The target is a response regulator from the Balneolaceae, a type of protein used in bacterial two-component signalling.

Target sequence: MNVLIIEDDKVLALLLSKMVERLDYHVLGTYAKGSDAIDKAQELTPDLVLMDIMLEDDIDGIEATIEFQKNNKTSKVIYITGNSDSYNRERANSTEYVDYLVKPISLDDLKKSIQKIN

Starting minibinder, 77 residues: MTKKELYMWLMREELAGMSKAEIRATLLDRKASVGRTEKRKIRKWAKSPHGSIEKLKNIIRRFGIVDEAINELLAEV

Co-folded model of the target and the binder:
Amino acid sequence: MNVLIIEDDKVLALLLSKMVERLDYHVLGTYAKGSDAIDKAQELTPDLVLMDIMLEDDIDGIEATIEFQKNNKTSKVIYITGNSDSYNRERANSTEYVDYLVKPISLDDLKKSIQKIN
Amino acid sequence: MTKKELYMWLMREELAGMSKAEIRATLLDRKASVGRTEKRKIRKWAKSPHGSIEKLKNIIRRFGIVDEAINELLAEV
Repeated sequence: MNVLIIEDDKVLALLLSKMVERLDYHVLGTYAKGSDAIDKAQELTPDLVLMDIMLEDDIDGIEATIEFQKNNKTSKVIYITGNSDSYNRERANSTEYVDYLVKPISLDDLKKSIQKIN
Repeated sequence: MTKKELYMWLMREELAGMSKAEIRATLLDRKASVGRTEKRKIRKWAKSPHGSIEKLKNIIRRFGIVDEAINELLAEV
């Protein structure tokens, strides 16, 4: 399983990468911007995107997902957000996603969410 | 295992084989990076019409967990 990580904090991106590797999956890369998420999801066609919502540029993770899903129907999405609220939940529900996790997450949280893909 | 303990474990493994001076420099750089991102998240929270006190507390709490993990690793150097 090839995983793309979209997280604007370098330390949290590192920690997520280590968690993914501990589950014996491959990290294709980590990116901080919603614009990068759009480009890389199309270029790399990952099996899974771990998508933060609040990102470094003006494109948030939900907007990035809406955009890349126009042309990519195979990459699965798990949102990993700092907060859960009805505004973001409603917007996320317009996209196809496997799970919606609230930070901080454990290895077990990530493992259980990935297991839902199958 | 707590989330702080998980973060410490993951970082220790990644830092293995570095000198004490390299570990200290890396951890100080990570501490600064976490602080910058926390400030950016708080600024975005302050500008959002959907912000709440509970969301602010969650930002502070989750970045605090990472900061504490880094501080404990620094104390071990």

The site spans a target helix carrying Lys10, Val11, Leu12, Leu15, Lys18, Met19 and Arg22, and the neighbouring loops around Asp8, Met54, Asp85 and Lys103. Every structure and outcome here is computed by a model, and none is measured in an experiment. Each step makes one substitution in the parent sequence, meaning the best binder so far, and is judged against it.

Step 1. His50, in a binder loop, rests against target Tyr87. Does changing histidine 50 to leucine help or hurt?

Prediction: It hurts badly, and the parent sequence stays. The model cannot place the variant with confidence, so there are no new contacts to read. Leucine may be a poor substitute for a flat, polar ring beside the tyrosine.

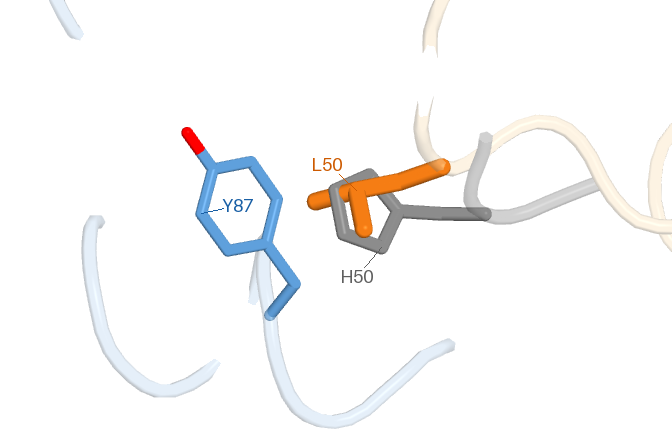
Histidine 50 to leucine beside target Tyr87, with the old side chain in gray, the new one in orange and the target's residues in blue. In every panel, a dashed line is a polar contact in that particular model; a bond that most other predictions lack is treated as absent in the text.

Step 2. Lys41, in binder helix 2, forms salt bridges with target Asp8 and Asp52, touches Met54 and hydrogen bonds to its backbone, and lies near the like charge of Lys103. Does changing lysine 41 to glutamine raise, lower or preserve binding?

Prediction: It raises it greatly, and the variant becomes the parent sequence. Gln41 hydrogen bonds to target Asp8 and still touches Met54, while binder Lys44 gains a hydrogen bond to the backbone of target Glu56. A neutral amide plausibly eases charge crowding in this sequence, where binder Arg62 also sits near target Lys103.

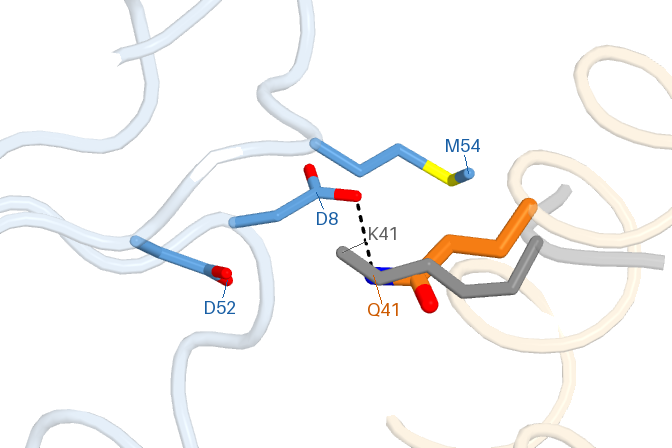
Lysine 41 to glutamine, with target Asp8, Asp52 and Met54.

Step 3. Leu10, in binder helix 1, lies against target Leu15, Lys18 and Met19. How would changing leucine 10 to glutamate alter the binder's engagement with the target?

Prediction: It weakens engagement sharply and is dropped. No reliable complex emerges. The likely cost is burying a charge against leucine and methionine, which the nearby lysine seems unable to offset.

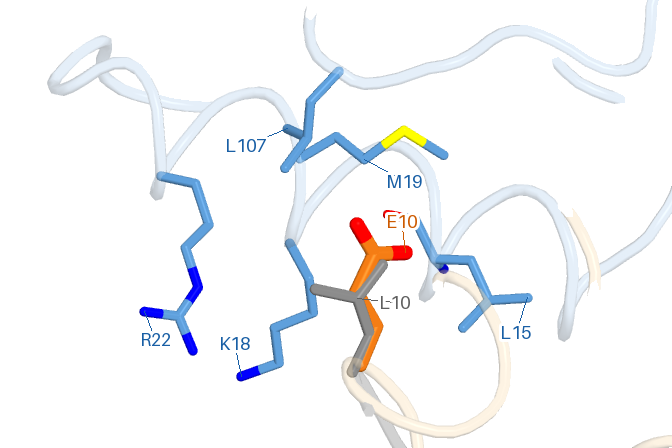
Leucine 10 to glutamate, overlaid on the parent's pose, with target Leu15, Lys18, Met19, Arg22 and Leu107.

Step 4. Met11, in binder helix 1, only grazes target Leu15. Does changing methionine 11 to arginine help or hurt?

Prediction: It hurts greatly, so methionine stays. The variant's placement is uncertain, and so faint a contact does not explain the loss. Arginine might disturb the binder's own packing or be repelled by target Lys18.

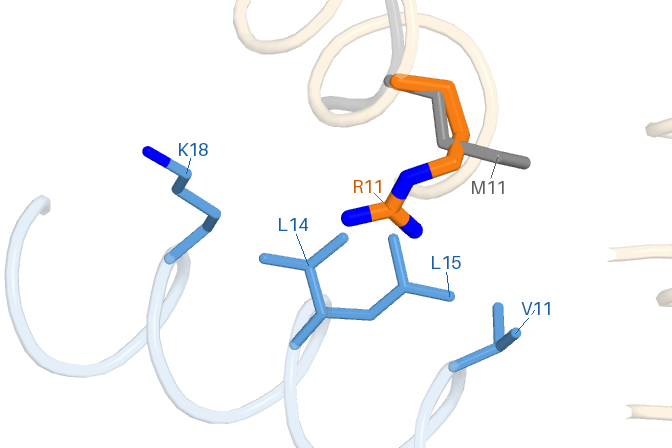
Methionine 11 to arginine, overlaid on the parent's pose, with target Val11, Leu14, Leu15 and Lys18.

Step 5. Binder Gln41 hydrogen bonds to target Asp8 and touches Met54. Does changing glutamine 41 to isoleucine raise, lower or preserve binding?

Prediction: It lowers it steeply and is not kept. The model finds no convincing arrangement of the pair. Isoleucine could suit the methionine, but its side chain cannot hydrogen bond and probably deprives the aspartate of a partner.

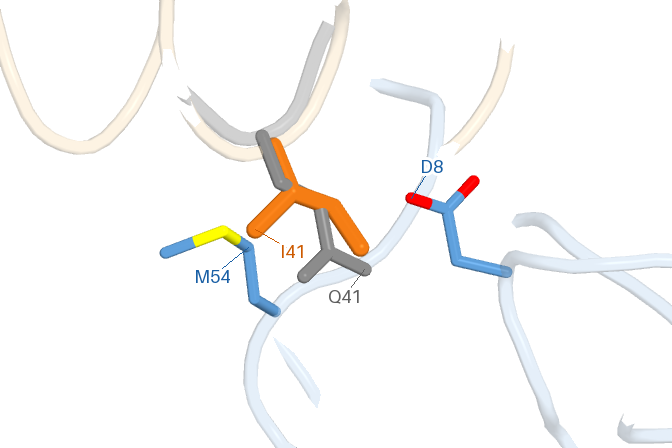
Glutamine 41 to isoleucine, overlaid on the parent's pose, with target Asp8 and Met54.

Step 6. Lys3, early in binder helix 1, lies along target Pro104, Ile105 and Ser106. How would changing lysine 3 to isoleucine affect engagement?

Prediction: It weakens engagement severely, and lysine stays. There is no trustworthy complex to inspect. A long, flexible chain with a charged tip may follow this target loop in a way that a short, branched one cannot.

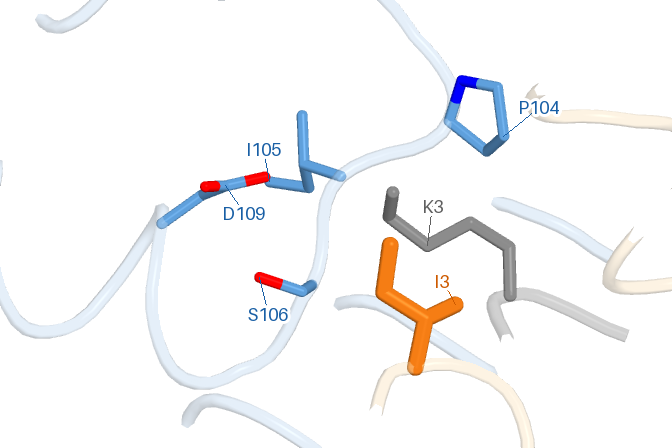
Lysine 3 to isoleucine, with target Pro104, Ile105, Ser106 and Asp109.

Step 7. Binder His50 still sits against target Tyr87. Does changing histidine 50 to phenylalanine help or hurt?

Prediction: It hurts badly and is set aside. The binder cannot be placed with any certainty. Since leucine and phenylalanine both fare poorly, neither hydrophobicity nor an aromatic ring seems sufficient, and histidine's polar nitrogens or particular shape may matter.

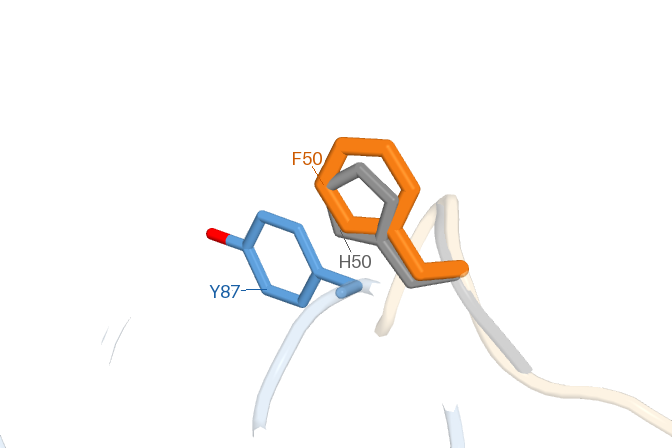
Histidine 50 to phenylalanine, overlaid on the parent's pose, with target Tyr87.

Step 8. Lys55, in binder helix 3, contacts target Asn83 and forms a salt bridge with Asp85. Does changing lysine 55 to threonine raise, lower or preserve binding?

Prediction: It raises it, and Thr55 joins Gln41 in the parent sequence. Threonine keeps the Asn83 contact and gives up the salt bridge. Binder Asn58 now meets target Gly82 and hydrogen bonds to the backbone of Lys103, while binder Arg62 shifts from target Gly82 to Leu12. The shorter side chain may let helix 3 settle more snugly.

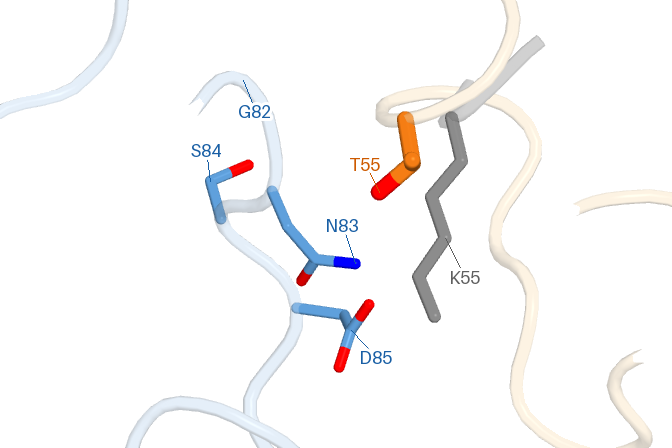
Lysine 55 to threonine, with target Gly82, Asn83, Ser84 and Asp85.

Step 9. Trp9, in binder helix 1, leans on target Arg22. How would changing tryptophan 9 to glutamate alter engagement?

Prediction: It leaves engagement about unchanged, and the parent sequence stands. Glu9 forms a salt bridge with target Arg22, and binder Arg62 loses touch with target Leu12. The ion pair seems to be worth roughly as much as the packing it replaces.

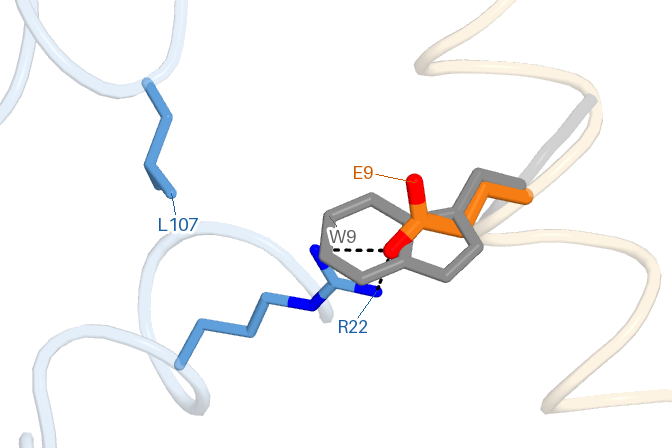
Tryptophan 9 to glutamate, with target Arg22 and Leu107.

Step 10. Binder Gln41 offers its amide to target Asp8 while touching Met54. Does changing glutamine 41 to histidine help or hurt?

Prediction: It hurts greatly, so glutamine stays. His41 keeps both the hydrogen bond and the packing, so its own contacts do not explain the drop. Binder Arg40 and Lys44 lose their contacts with target Glu56, and binder Asn58 stops resting on target Gly82, which suggests that the rigid ring shifts the surrounding interface.

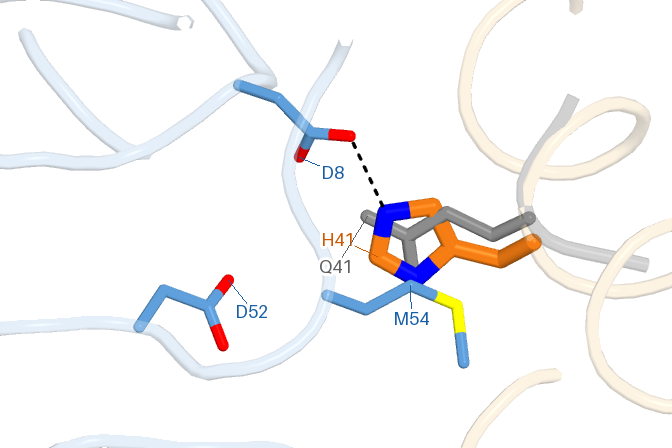
Glutamine 41 to histidine, with target Asp8, Asp52 and Met54.

Step 11. In the current parent sequence, Leu10 nestles among target Leu15, Lys18, Met19 and Arg22. Does changing leucine 10 to tyrosine raise, lower or preserve binding?

Prediction: It lowers it sharply and is discarded. Tyr10 keeps only Leu15 and Lys18, and binder Glu13 loses its salt bridge with target Arg22. New hydrogen bonds from binder Ser52 and Thr55 to target Asp85 do not compensate. Taken with glutamate, this points to a spot suited to a compact, nonpolar side chain.

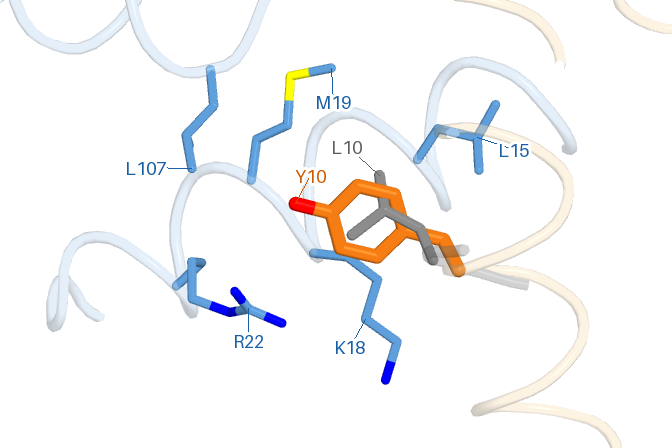
Leucine 10 to tyrosine, with target Leu15, Lys18, Met19, Arg22 and Leu107.

Step 12. Arg61, in binder helix 3, makes only glancing contact with target Lys103 and Pro104. How would changing arginine 61 to phenylalanine affect engagement?

Prediction: It leaves engagement much the same and is not adopted. Phe61 rests on target Pro104, while binder Arg62 loses its contact with target Leu12. The gain and the loss may cancel.

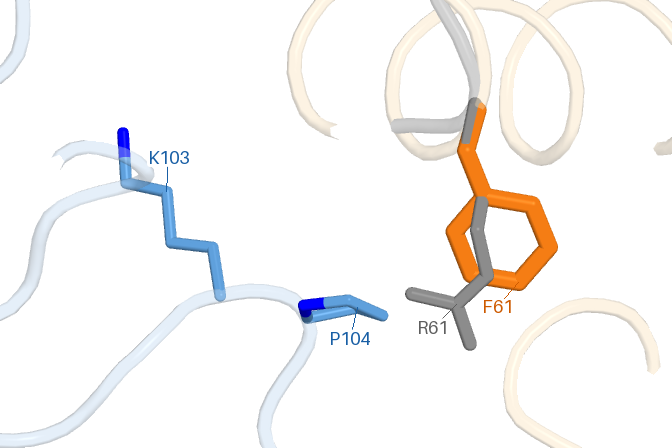
Arginine 61 to phenylalanine, with target Lys103 and Pro104.

Step 13. Arg62, in binder helix 3, touches target Leu12 and Lys103, with its charge near that of the lysine. Does changing arginine 62 to threonine help or hurt?

Prediction: It helps, and Thr62 enters the parent sequence. Threonine keeps both contacts without the positive charge. Binder Lys3 and Tyr7 gain hydrogen bonds to the backbone of target Pro104 and Ile105 respectively, though helix 2 loses some contact with target Met54 and Glu56. Relief of repulsion probably lets the binder sit better along the loop bearing Lys103.

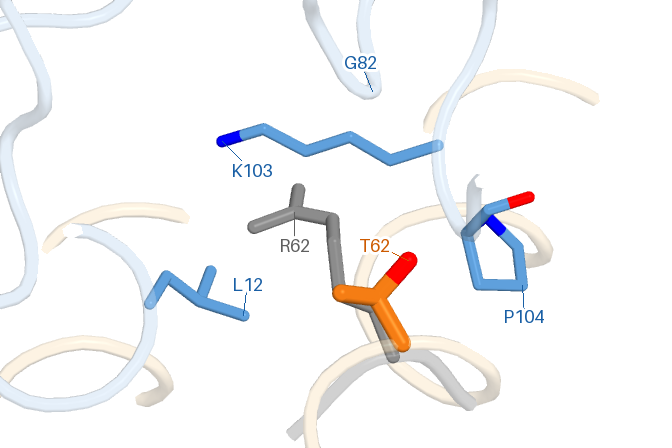
Arginine 62 to threonine, with target Leu12, Gly82, Lys103 and Pro104.

Step 14. Ser52, in a binder loop, hydrogen bonds to target Asp85 through both backbone and side chain. Does changing serine 52 to valine raise, lower or preserve binding?

Prediction: It roughly preserves it, and serine stays. Val52 simply touches Asp85, and the hydrogen bonds to that aspartate from binder positions 52 and 55 disappear. Those bonds may add little, perhaps because water can replace them.

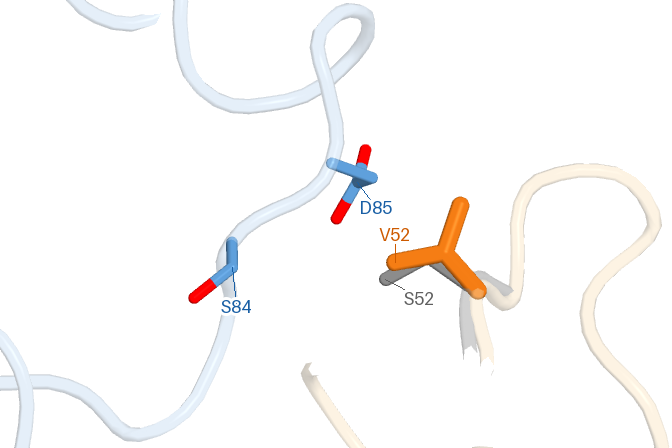
Serine 52 to valine, with target Ser84 and Asp85.

Step 15. Asp29, in binder helix 2, forms a salt bridge with target Lys10. How would changing aspartate 29 to threonine alter engagement?

Prediction: It weakens engagement greatly and is dropped. The model gives no dependable placement. The charge pair may anchor this part of helix 2, although threonine's branched side chain could also be unfavorable for the helix itself.

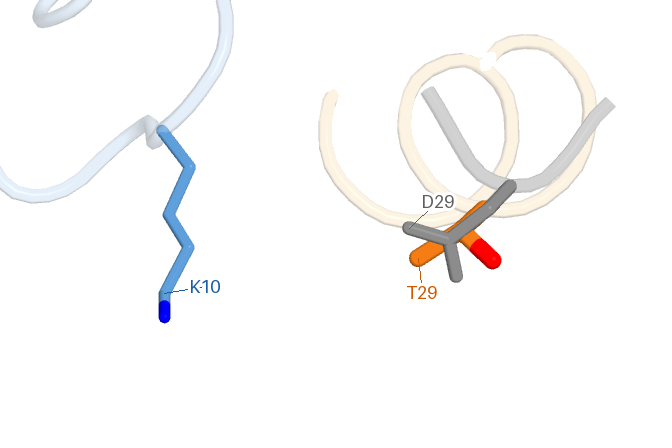
Aspartate 29 to threonine, with target Lys10.

Step 16. Binder Gln41 still bonds to target Asp8 and touches Met54, now in a parent sequence carrying Thr55 and Thr62. Does changing glutamine 41 to lysine help or hurt?

Prediction: Neither, so glutamine is retained. Lys41 recovers its salt bridges with target Asp8 and Asp52 and its bond to the Met54 backbone, and is again close to Lys103. The contrast with step 2 suggests that context matters. With binder Arg62 gone, one positive charge near target Lys103 may be tolerable, though position 55 has also changed and the two effects are not separated.

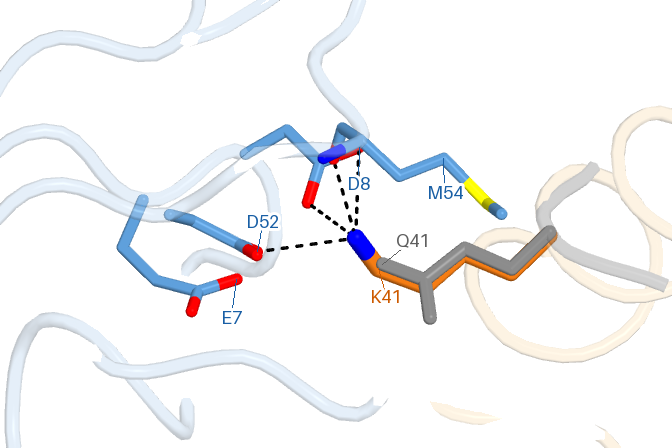
Glutamine 41 to lysine, with target Glu7, Asp8, Asp52 and Met54.

Step 17. Binder Trp9 remains against target Arg22. Does changing tryptophan 9 to methionine raise, lower or preserve binding?

Prediction: It more or less preserves it, and the parent sequence is kept. Met9 touches the same arginine, and no other contact changes. The large ring appears dispensable.

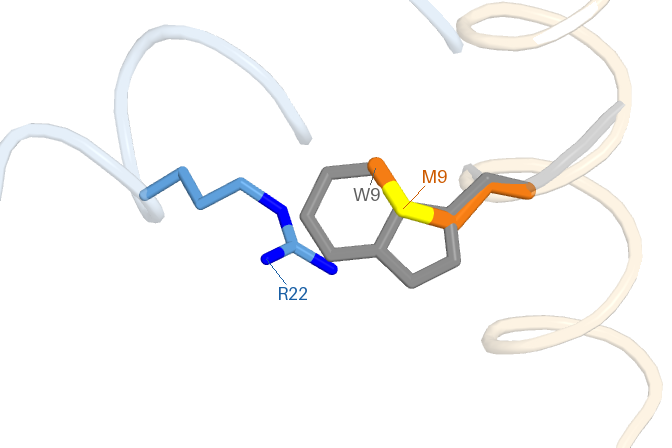
Tryptophan 9 to methionine, with target Arg22.

Step 18. Val34, in binder helix 2, sits against target Val11. How would changing valine 34 to leucine affect engagement?

Prediction: It leaves engagement essentially unchanged and is not carried forward. Leu34 only brushes target Asp9 and Val11, while binder Val66 gains contact with target Leu15. A small adjustment may absorb the extra bulk.

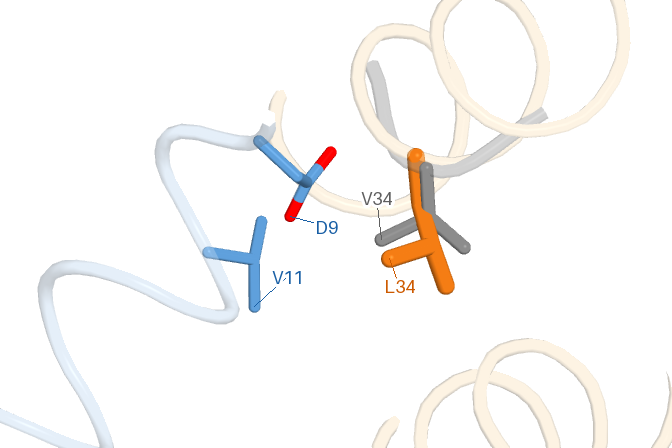
Valine 34 to leucine, with target Asp9 and Val11.

Step 19. The ring of binder Trp9 has target Arg22 as its partner. Does changing tryptophan 9 to phenylalanine help or hurt?

Prediction: Neither, and tryptophan stays. Phe9 lies against target Arg22, which binder Leu10 now also reaches. Glutamate, methionine and phenylalanine all perform about like tryptophan, so this is probably a tolerant position at the rim of the interface.

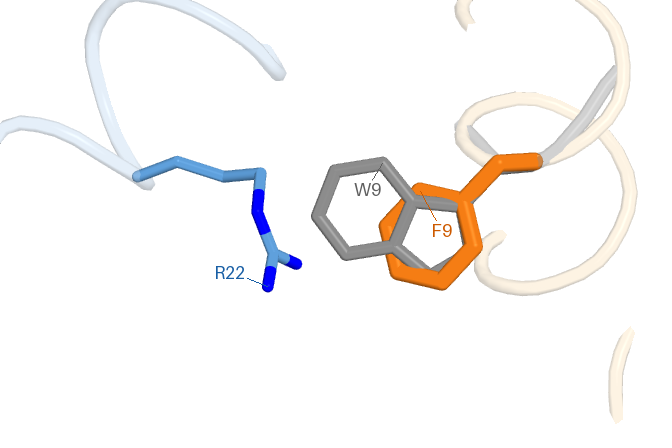
Tryptophan 9 to phenylalanine, with target Arg22.

The best design overall comes from step 13 and combines lysine 41 to glutamine, lysine 55 to threonine and arginine 62 to threonine. It is predicted to be far better than the starting binder, and its interface is modelled with confidence.

Final sequence: MTKKELYMWLMREELAGMSKAEIRATLLDRKASVGRTEKRQIRKWAKSPHGSIETLKNIIRTFGIVDEAINELLAEV

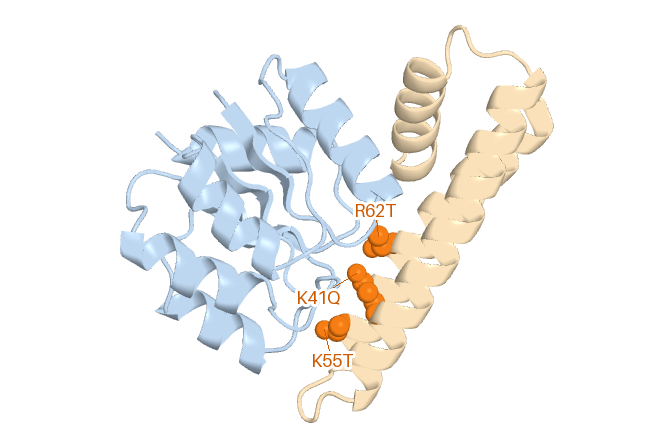
The whole final complex, with the target in pale blue, the binder in pale orange and the side chains that differ from the start as orange spheres.

In binder helix 1, the predictions favor a compact hydrophobic residue at position 10, with leucine fitting against target Leu15, Lys18 and Met19. They also favor keeping Lys3 along target Pro104 to Ser106, and keeping Met11 despite its slight contact. In helix 2 they favor Asp29 opposite target Lys10, and a flexible hydrogen bond donor at position 41 facing target Asp8. Glutamine fills that role, and lysine does about as well once both threonines are present. The binder's loop does best with His50 against target Tyr87, and helix 3 with small, neutral threonines at positions 55 and 62, beside target Asn83 and Lys103 respectively.

The predictions disfavor glutamate or tyrosine at binder position 10, isoleucine at 3, arginine at 11, threonine at 29, isoleucine or histidine at 41, and nonpolar replacements at 50. They also suggest avoiding a cluster of positive charges around target Lys103. Binder positions 9, 34, 52 and 61 accept the substitutions tried with little predicted effect, so they offer the most room for variation.